# Designing a minibinder against endoribonuclease YbeY

The target is endoribonuclease YbeY from a Halobacteriovoraceae bacterium.

Target sequence: MNSFESYTTIKLMNDKSLNLDVFFENQLDLPDPIGTEDISELSSVCESFLEELISHELEDFQIFNLNLLLVDQTQIQEINKKYRDKDKVTDVLSFPQYEDLRGGSYQILAPEEELGDIIICYDVCRTQAKEHSLSFREEFLHLAVHGFLHICGYDHEISENEEKIMEELEEKLLLSMKKKKSRD

Starting binder: MSERIKKLIKKFDKLAERRDIARIAGFSSKKYENQLIKIFNRMKNDLSEELFEKYKDKLMEVMND

Predicted complex (target, then binder):
């Protein structure tokens, strides 16, 4: 099978040049509020977005891993203080492996690469969900999409134009997850 | 210094940061440490003596932590 499947042939038949695997990790002693299907849906939507963003830069089929970490207030405050110089609890932090995927300024070294880490605070997510009249799941996925766009290189703090672009992409990705769920 | 080596250095520094974050968050850092070793080995022969010692020391701190 591999002798019949060139990279070009695989792309034409599958219309796919990469795979994105999202790994959700939670070591809090709490009921798991996020199911396997939620992570699979998030991975599928983010993968489609990533394919559109970078497929033209790839020579071979590429696997990317993204880590999604659920932490408590103390942990995220410590991370925020150490790496953002802000001694405050926050809702989400993102730590991309590549500086900006939009510009093609990255180097692929292995068939499986890391995109980065998204860190979500359980307590803040729960509070914000109530404030927004959303389920924990809905708010969590919103924060995860927000963090994913940061992993790709978007930054709402650069300008009002960048903020609008990021907000529009967030809405697009979240709508895509709702459409896929309604088909099931 | 070549663009390839500059990119490898950036990748090392970001991965070391993410390794530390995983530890603060209570998760295993082993995959990050393995990747740091691989990156160092890919760049070490192309580094100046000063940069070689710097990144060797950074790697040893990670591995002894």
């Amino acid at each position: 099978m591999n002798s019949f499947e060139s990279y070009t042939t695989i792309k034409l038949m599958n219309d796919k040049s990469l795979n994105l695997d999202v790994f959700f990790e939670n070591q809090l002693d709490l009921p798991d509020p996020i199911g396997t299907e939620d992570i699979s849906e998030l991975s599928s939507v983010c993968e489609s977005f990533l394919e559109e963003l970078i497929s033209h830069e790839l020579e071979d089929f590429q696997i990317f891993n993204l880590n999604l970490l659920l932490v408590d207030q103390t942990q995220i405050q410590e991370i925020n203080k150490k790496y953002r110089d802000k001694d405050k609890v926050t809702d989400v932090l993102s730590f991309p492996q590549y500086e900006d995927l939009r510009g093609g300024s990255y180097q692929i070294l292995a068939p499986e690469e890391e995109l980065g880490d998204i860190i979500i605070c359980y307590d803040v997510c729960r509070t914000q969900a109530k404030e927004h009249s959303l389920s924990f799941r809905e708010e969590f996925l919103h924060l995860a999409v927000h963090g994913f766009l940061h992993i790709c290189g978007y930054d709402h703090e650069i300008s009002e134009n960048e903020e609008k672009i990021m907000e529009e992409l967030e809405e697009k990705l979240l709508l895509s997850m709702k459409k896929k769920k309604s088909r099931d | 210094m070549s663009e390839r080596i500059k990119k490898l250095i950036k990748k090392f520094d970001k991965l070391a940061e993410r390794r530390d974050i995983a530890r603060i968050a209570g998760f295993s850092s082993k995959k990050y440490e393995n990747q740091l070793i691989k990156i160092f080995n890919r760049m070490k022969n192309d580094l100046s003596e000063e940069l070689f010692e710097k990144y060797k020391d950074k790697l040893m701190e990670v591995m002894n932590d």

However plausible they look, all structures and binding effects here are predictions, not measurements.

## Round 1: Lys7Met + Gly26Leu

In the Lys7Met + Gly26Leu variant, the predicted interaction with the target is essentially preserved. In helix 1, Met7 adds target Tyr106 to lysine's contact with Gln107. In the binder's loop, Leu26 loses glycine's backbone hydrogen bond to target Gln27. Neither substitution is kept.

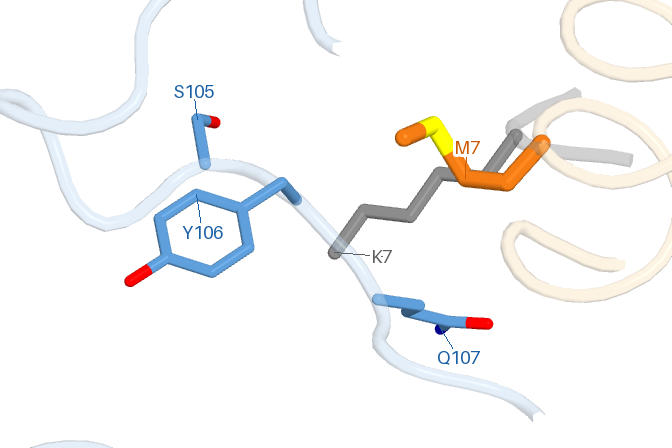
Lys7Met beside target Tyr106 and Gln107, with the old side chain gray, the new one orange and target residues blue. In every panel, a dashed line is a polar contact in that particular model; only those that persist from model to model count as bonds in the text.

## Round 2: Glu17Gly

Once Glu17Gly is in the sequence, affinity is expected to be lower. Glu17, in helix 1, rests against target Tyr83, which glycine scarcely reaches. Glycine also tends to destabilize helices, so both effects may contribute. Glu17 stays.

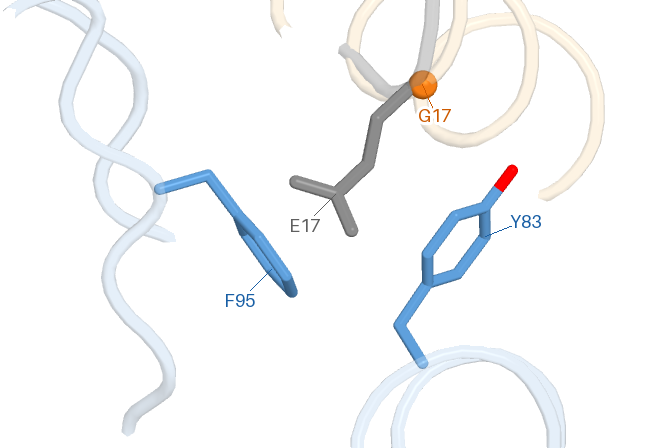
Glu17Gly near target Tyr83 and Phe95.

## Round 3: Lys14Leu + Asp20Asn

With Lys14Leu + Asp20Asn included, the binder is predicted to outbind the starting design. Both lie in helix 1. Leu14 retains the contact with target Gln97, while Asn20 gives up a salt bridge to target Lys82 and a hydrogen bond to Tyr83. Binder Lys11 gains a hydrogen bond to target Tyr98, but the contacts do not clearly explain the improvement. This becomes the working design.

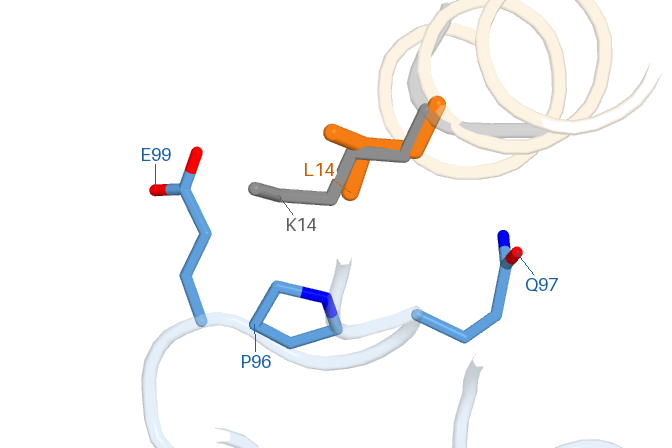
Lys14Leu near target Pro96, Gln97 and Glu99.

## Round 4: Glu17Ile + Ala25Leu

Modelled binding under Glu17Ile + Ala25Leu is impaired. Ile17 touches target Phe95 as well as Tyr83. At the end of helix 1, Leu25 trades alanine's backbone hydrogen bond to target Gln75 for packing against Val71, Gln75 and Ile79. The extra packing does not explain the setback, and the pair is dropped.

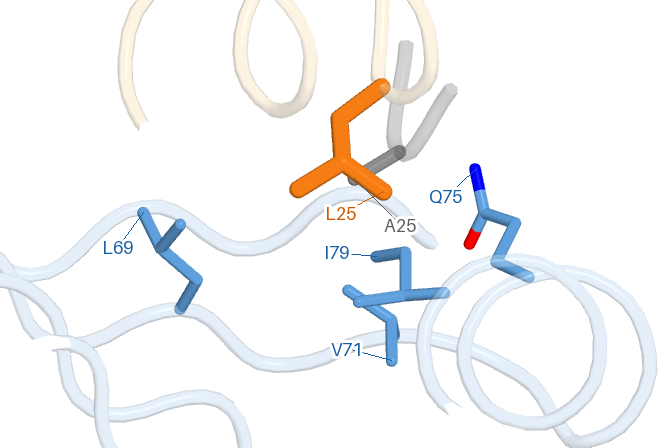
Ala25Leu among target Leu69, Val71, Gln75 and Ile79.

## Round 5: Ile24Asp + Phe27Leu

In the Ile24Asp + Phe27Leu variant, the computed interaction is greatly weakened. Asp24, in helix 1, exchanges packing on target Glu78 and Ile79 for bonds to Lys82 and Tyr83. In the loop, Leu27 keeps target Glu25 and Leu69 but loses Asn26 and Gln27. Placing a carboxylate near the target's Glu78 may be costly, though the two effects cannot be separated. Both are discarded.

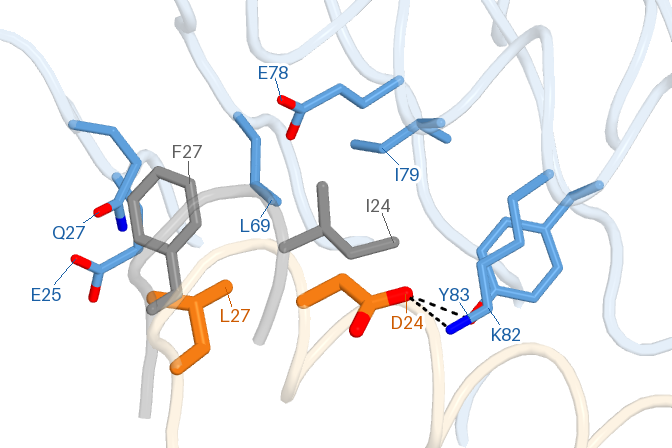
Ile24Asp and Phe27Leu with target Glu25, Leu69, Glu78, Ile79, Lys82 and Tyr83.

## Round 6: Glu17Ile

Once Glu17Ile alone is introduced, predicted affinity falls. Isoleucine again adds target Phe95 to Tyr83, but binder Lys11 loses its hydrogen bonds to target Gln97 and Tyr98. Since glycine also fares worse, the position seems to suit a long, polar side chain. This substitution could account for round 4, and it is not kept.

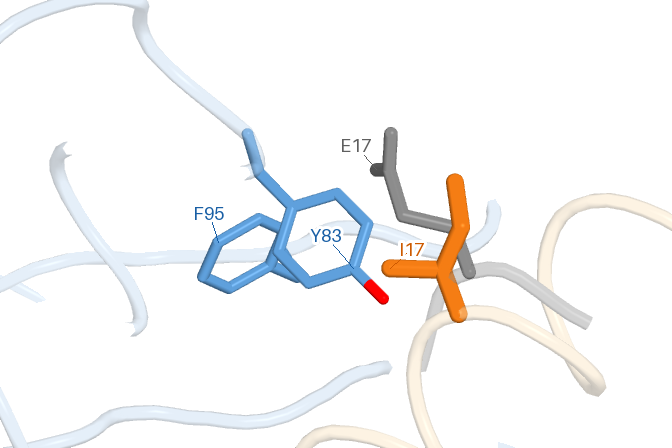
Glu17Ile against target Tyr83 and Phe95.

## Round 7: Ala25His + Gln35Lys

With Ala25His + Gln35Lys, the binder is expected to underperform the working design badly. His25 contacts target Gln75 and Ile79 but loses alanine's backbone hydrogen bond. Lys35, in helix 2, keeps its contact with target Glu114 and adds a hydrogen bond to the Glu112 backbone. A polar ring may suit this partly hydrophobic patch poorly, but neither change is tested alone. Both are dropped.

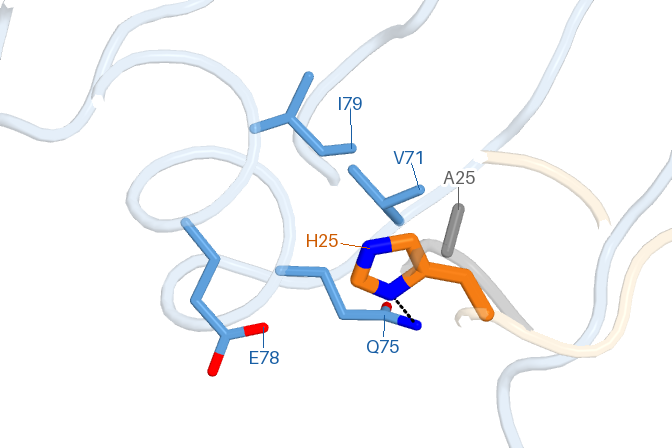
Ala25His near target Val71, Gln75, Glu78 and Ile79.

## Round 8: Arg4Tyr + Ile24Met + Gly26Asn + Phe27Gln

Predicted binding under these four substitutions is severely impaired. Tyr4, early in helix 1, settles against target Gln107, Met24 extends to target Lys82, and Asn26 makes as little contact as glycine. Gln27 of the binder loses target Asn26 and Gln27 and puts a polar amide against hydrophobic Leu69, one possible cause. The working design stands.

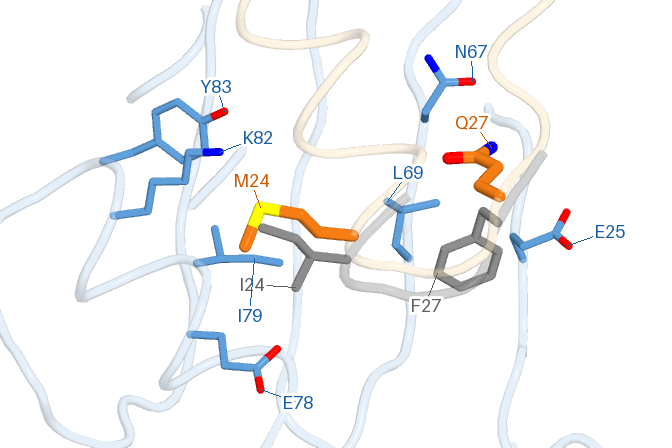
Ile24Met and Phe27Gln with target Glu25, Leu69, Glu78, Ile79 and Lys82.

## Round 9: Lys11Gln + Ala22Phe + Ala25Ile + Tyr32Lys

In this variant, the modelled interaction is strengthened. In helix 1, Gln11 loses a salt bridge to target Glu113 but gains a hydrogen bond to the Gln107 backbone. Phe22 lies against target Asn67, Leu69 and Asp117, where alanine had no steady contact, and Ile25 meets target Gln75 and Ile79. In helix 2, Lys32 replaces tyrosine's hydrogen bond to target Asp117 with salt bridges to Glu114 and Asp117. Fuller packing and complementary charge plausibly share the credit, and all four carry forward.

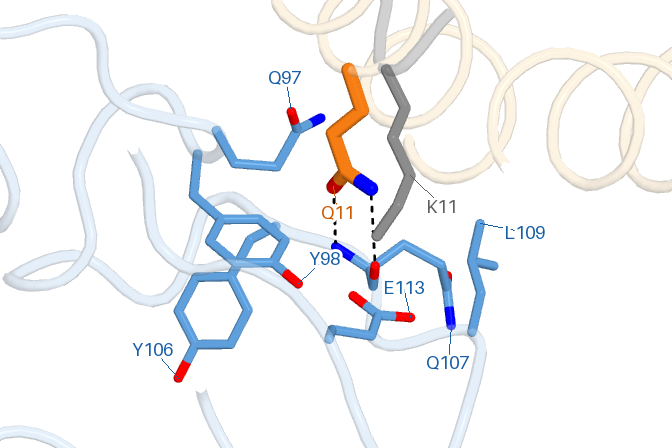
Lys11Gln among target Gln97, Tyr98, Gln107 and Glu113.

## Round 10: Ile25Leu

Once Ile25Leu is in place, affinity is predicted to be higher. Leucine keeps target Gln75 and Ile79, reaches Val71 and makes a backbone hydrogen bond to Gln27. Branching farther from the backbone probably fits both this patch and the helix better. Leu25 joins the working design.

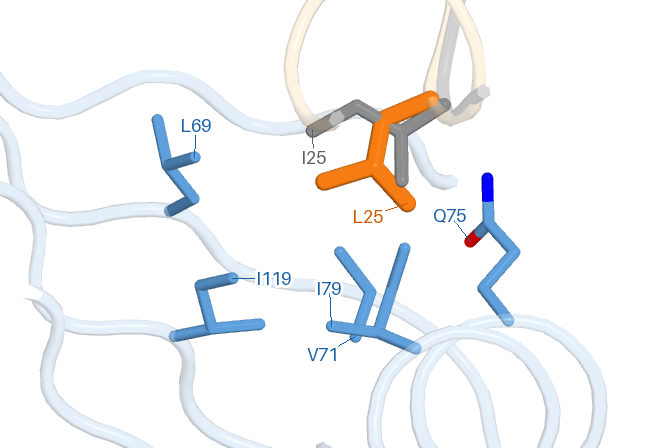
Ile25Leu beside target Val71, Gln75 and Ile79.

## Round 11: Leu14Gln + Glu17Asp + Arg18Lys + Lys31Tyr

With these substitutions, the binder is predicted to fall far behind the working design. No reliable pose emerges, so only the old contacts can guide us. Leu14 touches target Tyr98, Glu17 meets Tyr83 and Phe95, Arg18 bridges to Glu114 and Asp117, and Lys31 in helix 2 pairs with Glu112. Disturbing several charged contacts together may be too much. None is kept.

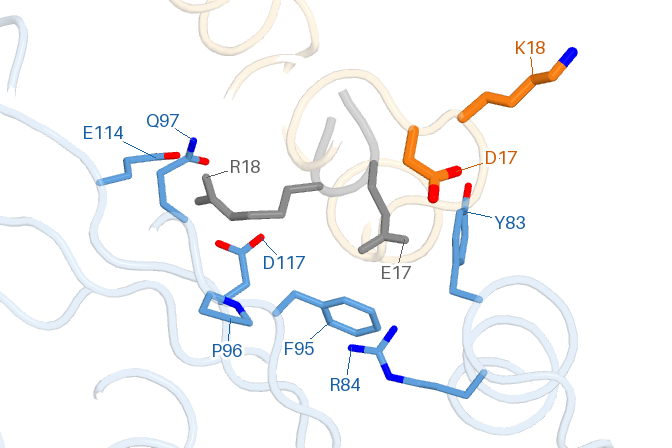
Arg18Lys and Glu17Asp, laid onto the earlier design's pose, near target Tyr83, Phe95, Glu114 and Asp117.

## Round 12: Leu15Ala + Phe27Leu

Computed binding under Leu15Ala + Phe27Leu is improved. Ala15, in helix 1, largely withdraws from target Gln97, which binder Leu14 now touches. Leu27 matches phenylalanine's contacts with target Glu25, Gln27 and Leu69, so an aromatic ring appears unnecessary here. Binder Glu17 also gains a salt bridge to target Arg84, which may help. Both substitutions carry forward.

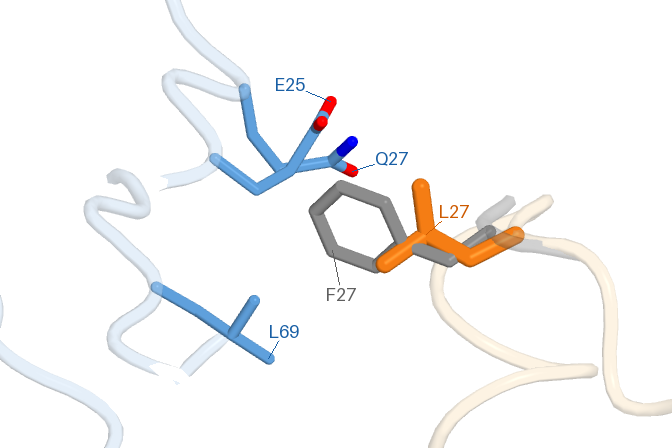
Phe27Leu against target Glu25, Gln27 and Leu69.

## Round 13: Arg42Leu

In the Arg42Leu variant, the predicted interaction is about the same. Both side chains lean on target Leu109 from helix 2, suggesting that arginine's aliphatic stem matters more here than its charge. Arg42 stays.

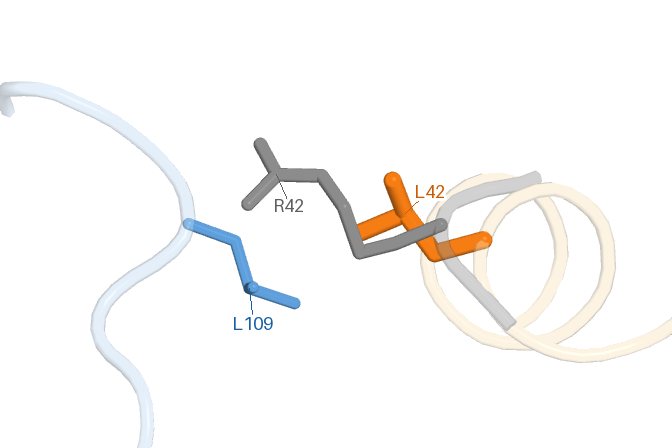
Arg42Leu beside target Leu109.

## Round 14: Lys38Ile + Arg42Phe

Once Lys38Ile + Arg42Phe is introduced, expected affinity is much lower. The original helix 2 residues touch target Ala110 and Leu109, respectively, while the variant cannot be placed reliably. Stiffer, bulkier side chains may crowd this target loop. The pair is discarded.

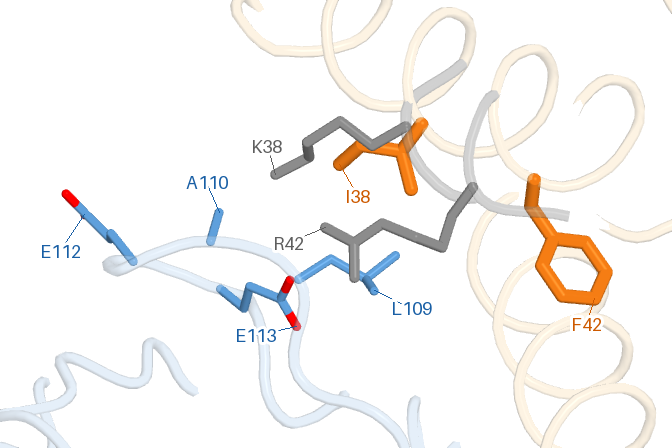
Lys38Ile and Arg42Phe, laid onto the earlier design's pose, near target Leu109 and Ala110.

## Round 15: Lys7Tyr + Arg18Gly

With Lys7Tyr + Arg18Gly, the binder is predicted to underperform the working design. Tyr7 shifts lysine's hydrogen bond from the backbone of target Gly104 to that of Gln107. Gly18 forfeits arginine's salt bridges to target Glu114 and Asp117, its hydrogen bond to Gln97 and its packing on Phe95. That loss is the likelier cause, though it is not isolated. Neither is kept.

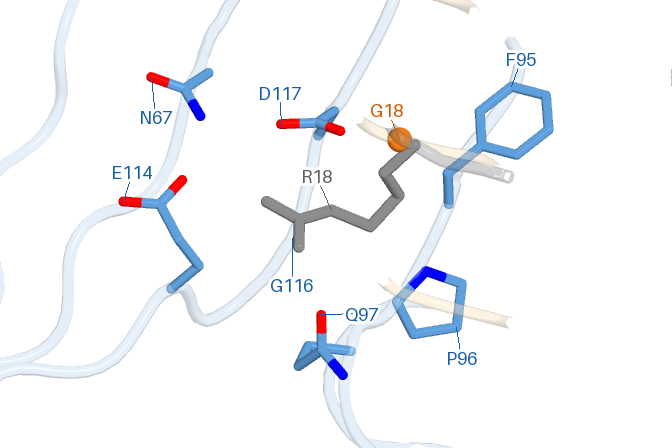
Arg18Gly near target Phe95, Gln97, Glu114 and Asp117.

## The resulting design

The best design comes from round 12 and is predicted to bind far better than the start.

Final binder: MSERIKKLIKQFDLAAERRNIFRILGLSSKKKENQLIKIFNRMKNDLSEELFEKYKDKLMEVMND

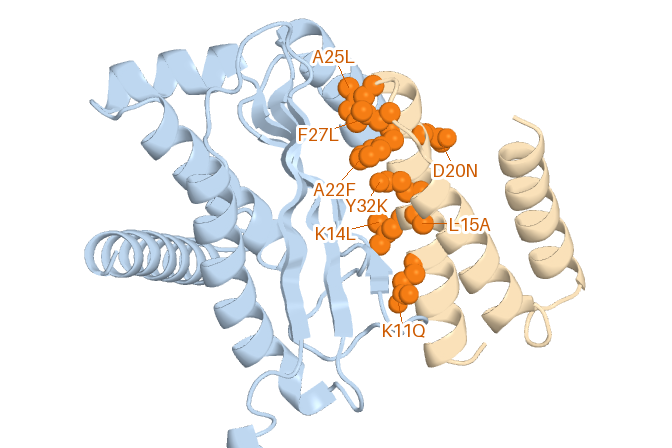
The final complex, with the target pale blue, the binder pale orange and side chains that differ from the start as orange spheres.

## What the target wants

The predictions favor positive charge at binder Arg18 and Lys32, facing target Glu114 and Asp117. They favor hydrophobic packing from binder Ile21, Phe22, Leu25 and Leu27 across target Leu69, Ile79 and Phe95, with leucine preferred to isoleucine at 25. Binder Glu17 suits the target's Tyr83 and Arg84, while binder Gln11 and Leu14 engage the target loop around Gln97.

They disfavor glycine or isoleucine at binder position 17. Less certainly, because these changes come only in combinations, they argue against replacing Arg18, putting aspartate at 24, histidine at 25 or glutamine at 27, and adding bulk at both 38 and 42. Extra contacts alone do not ensure better predicted binding.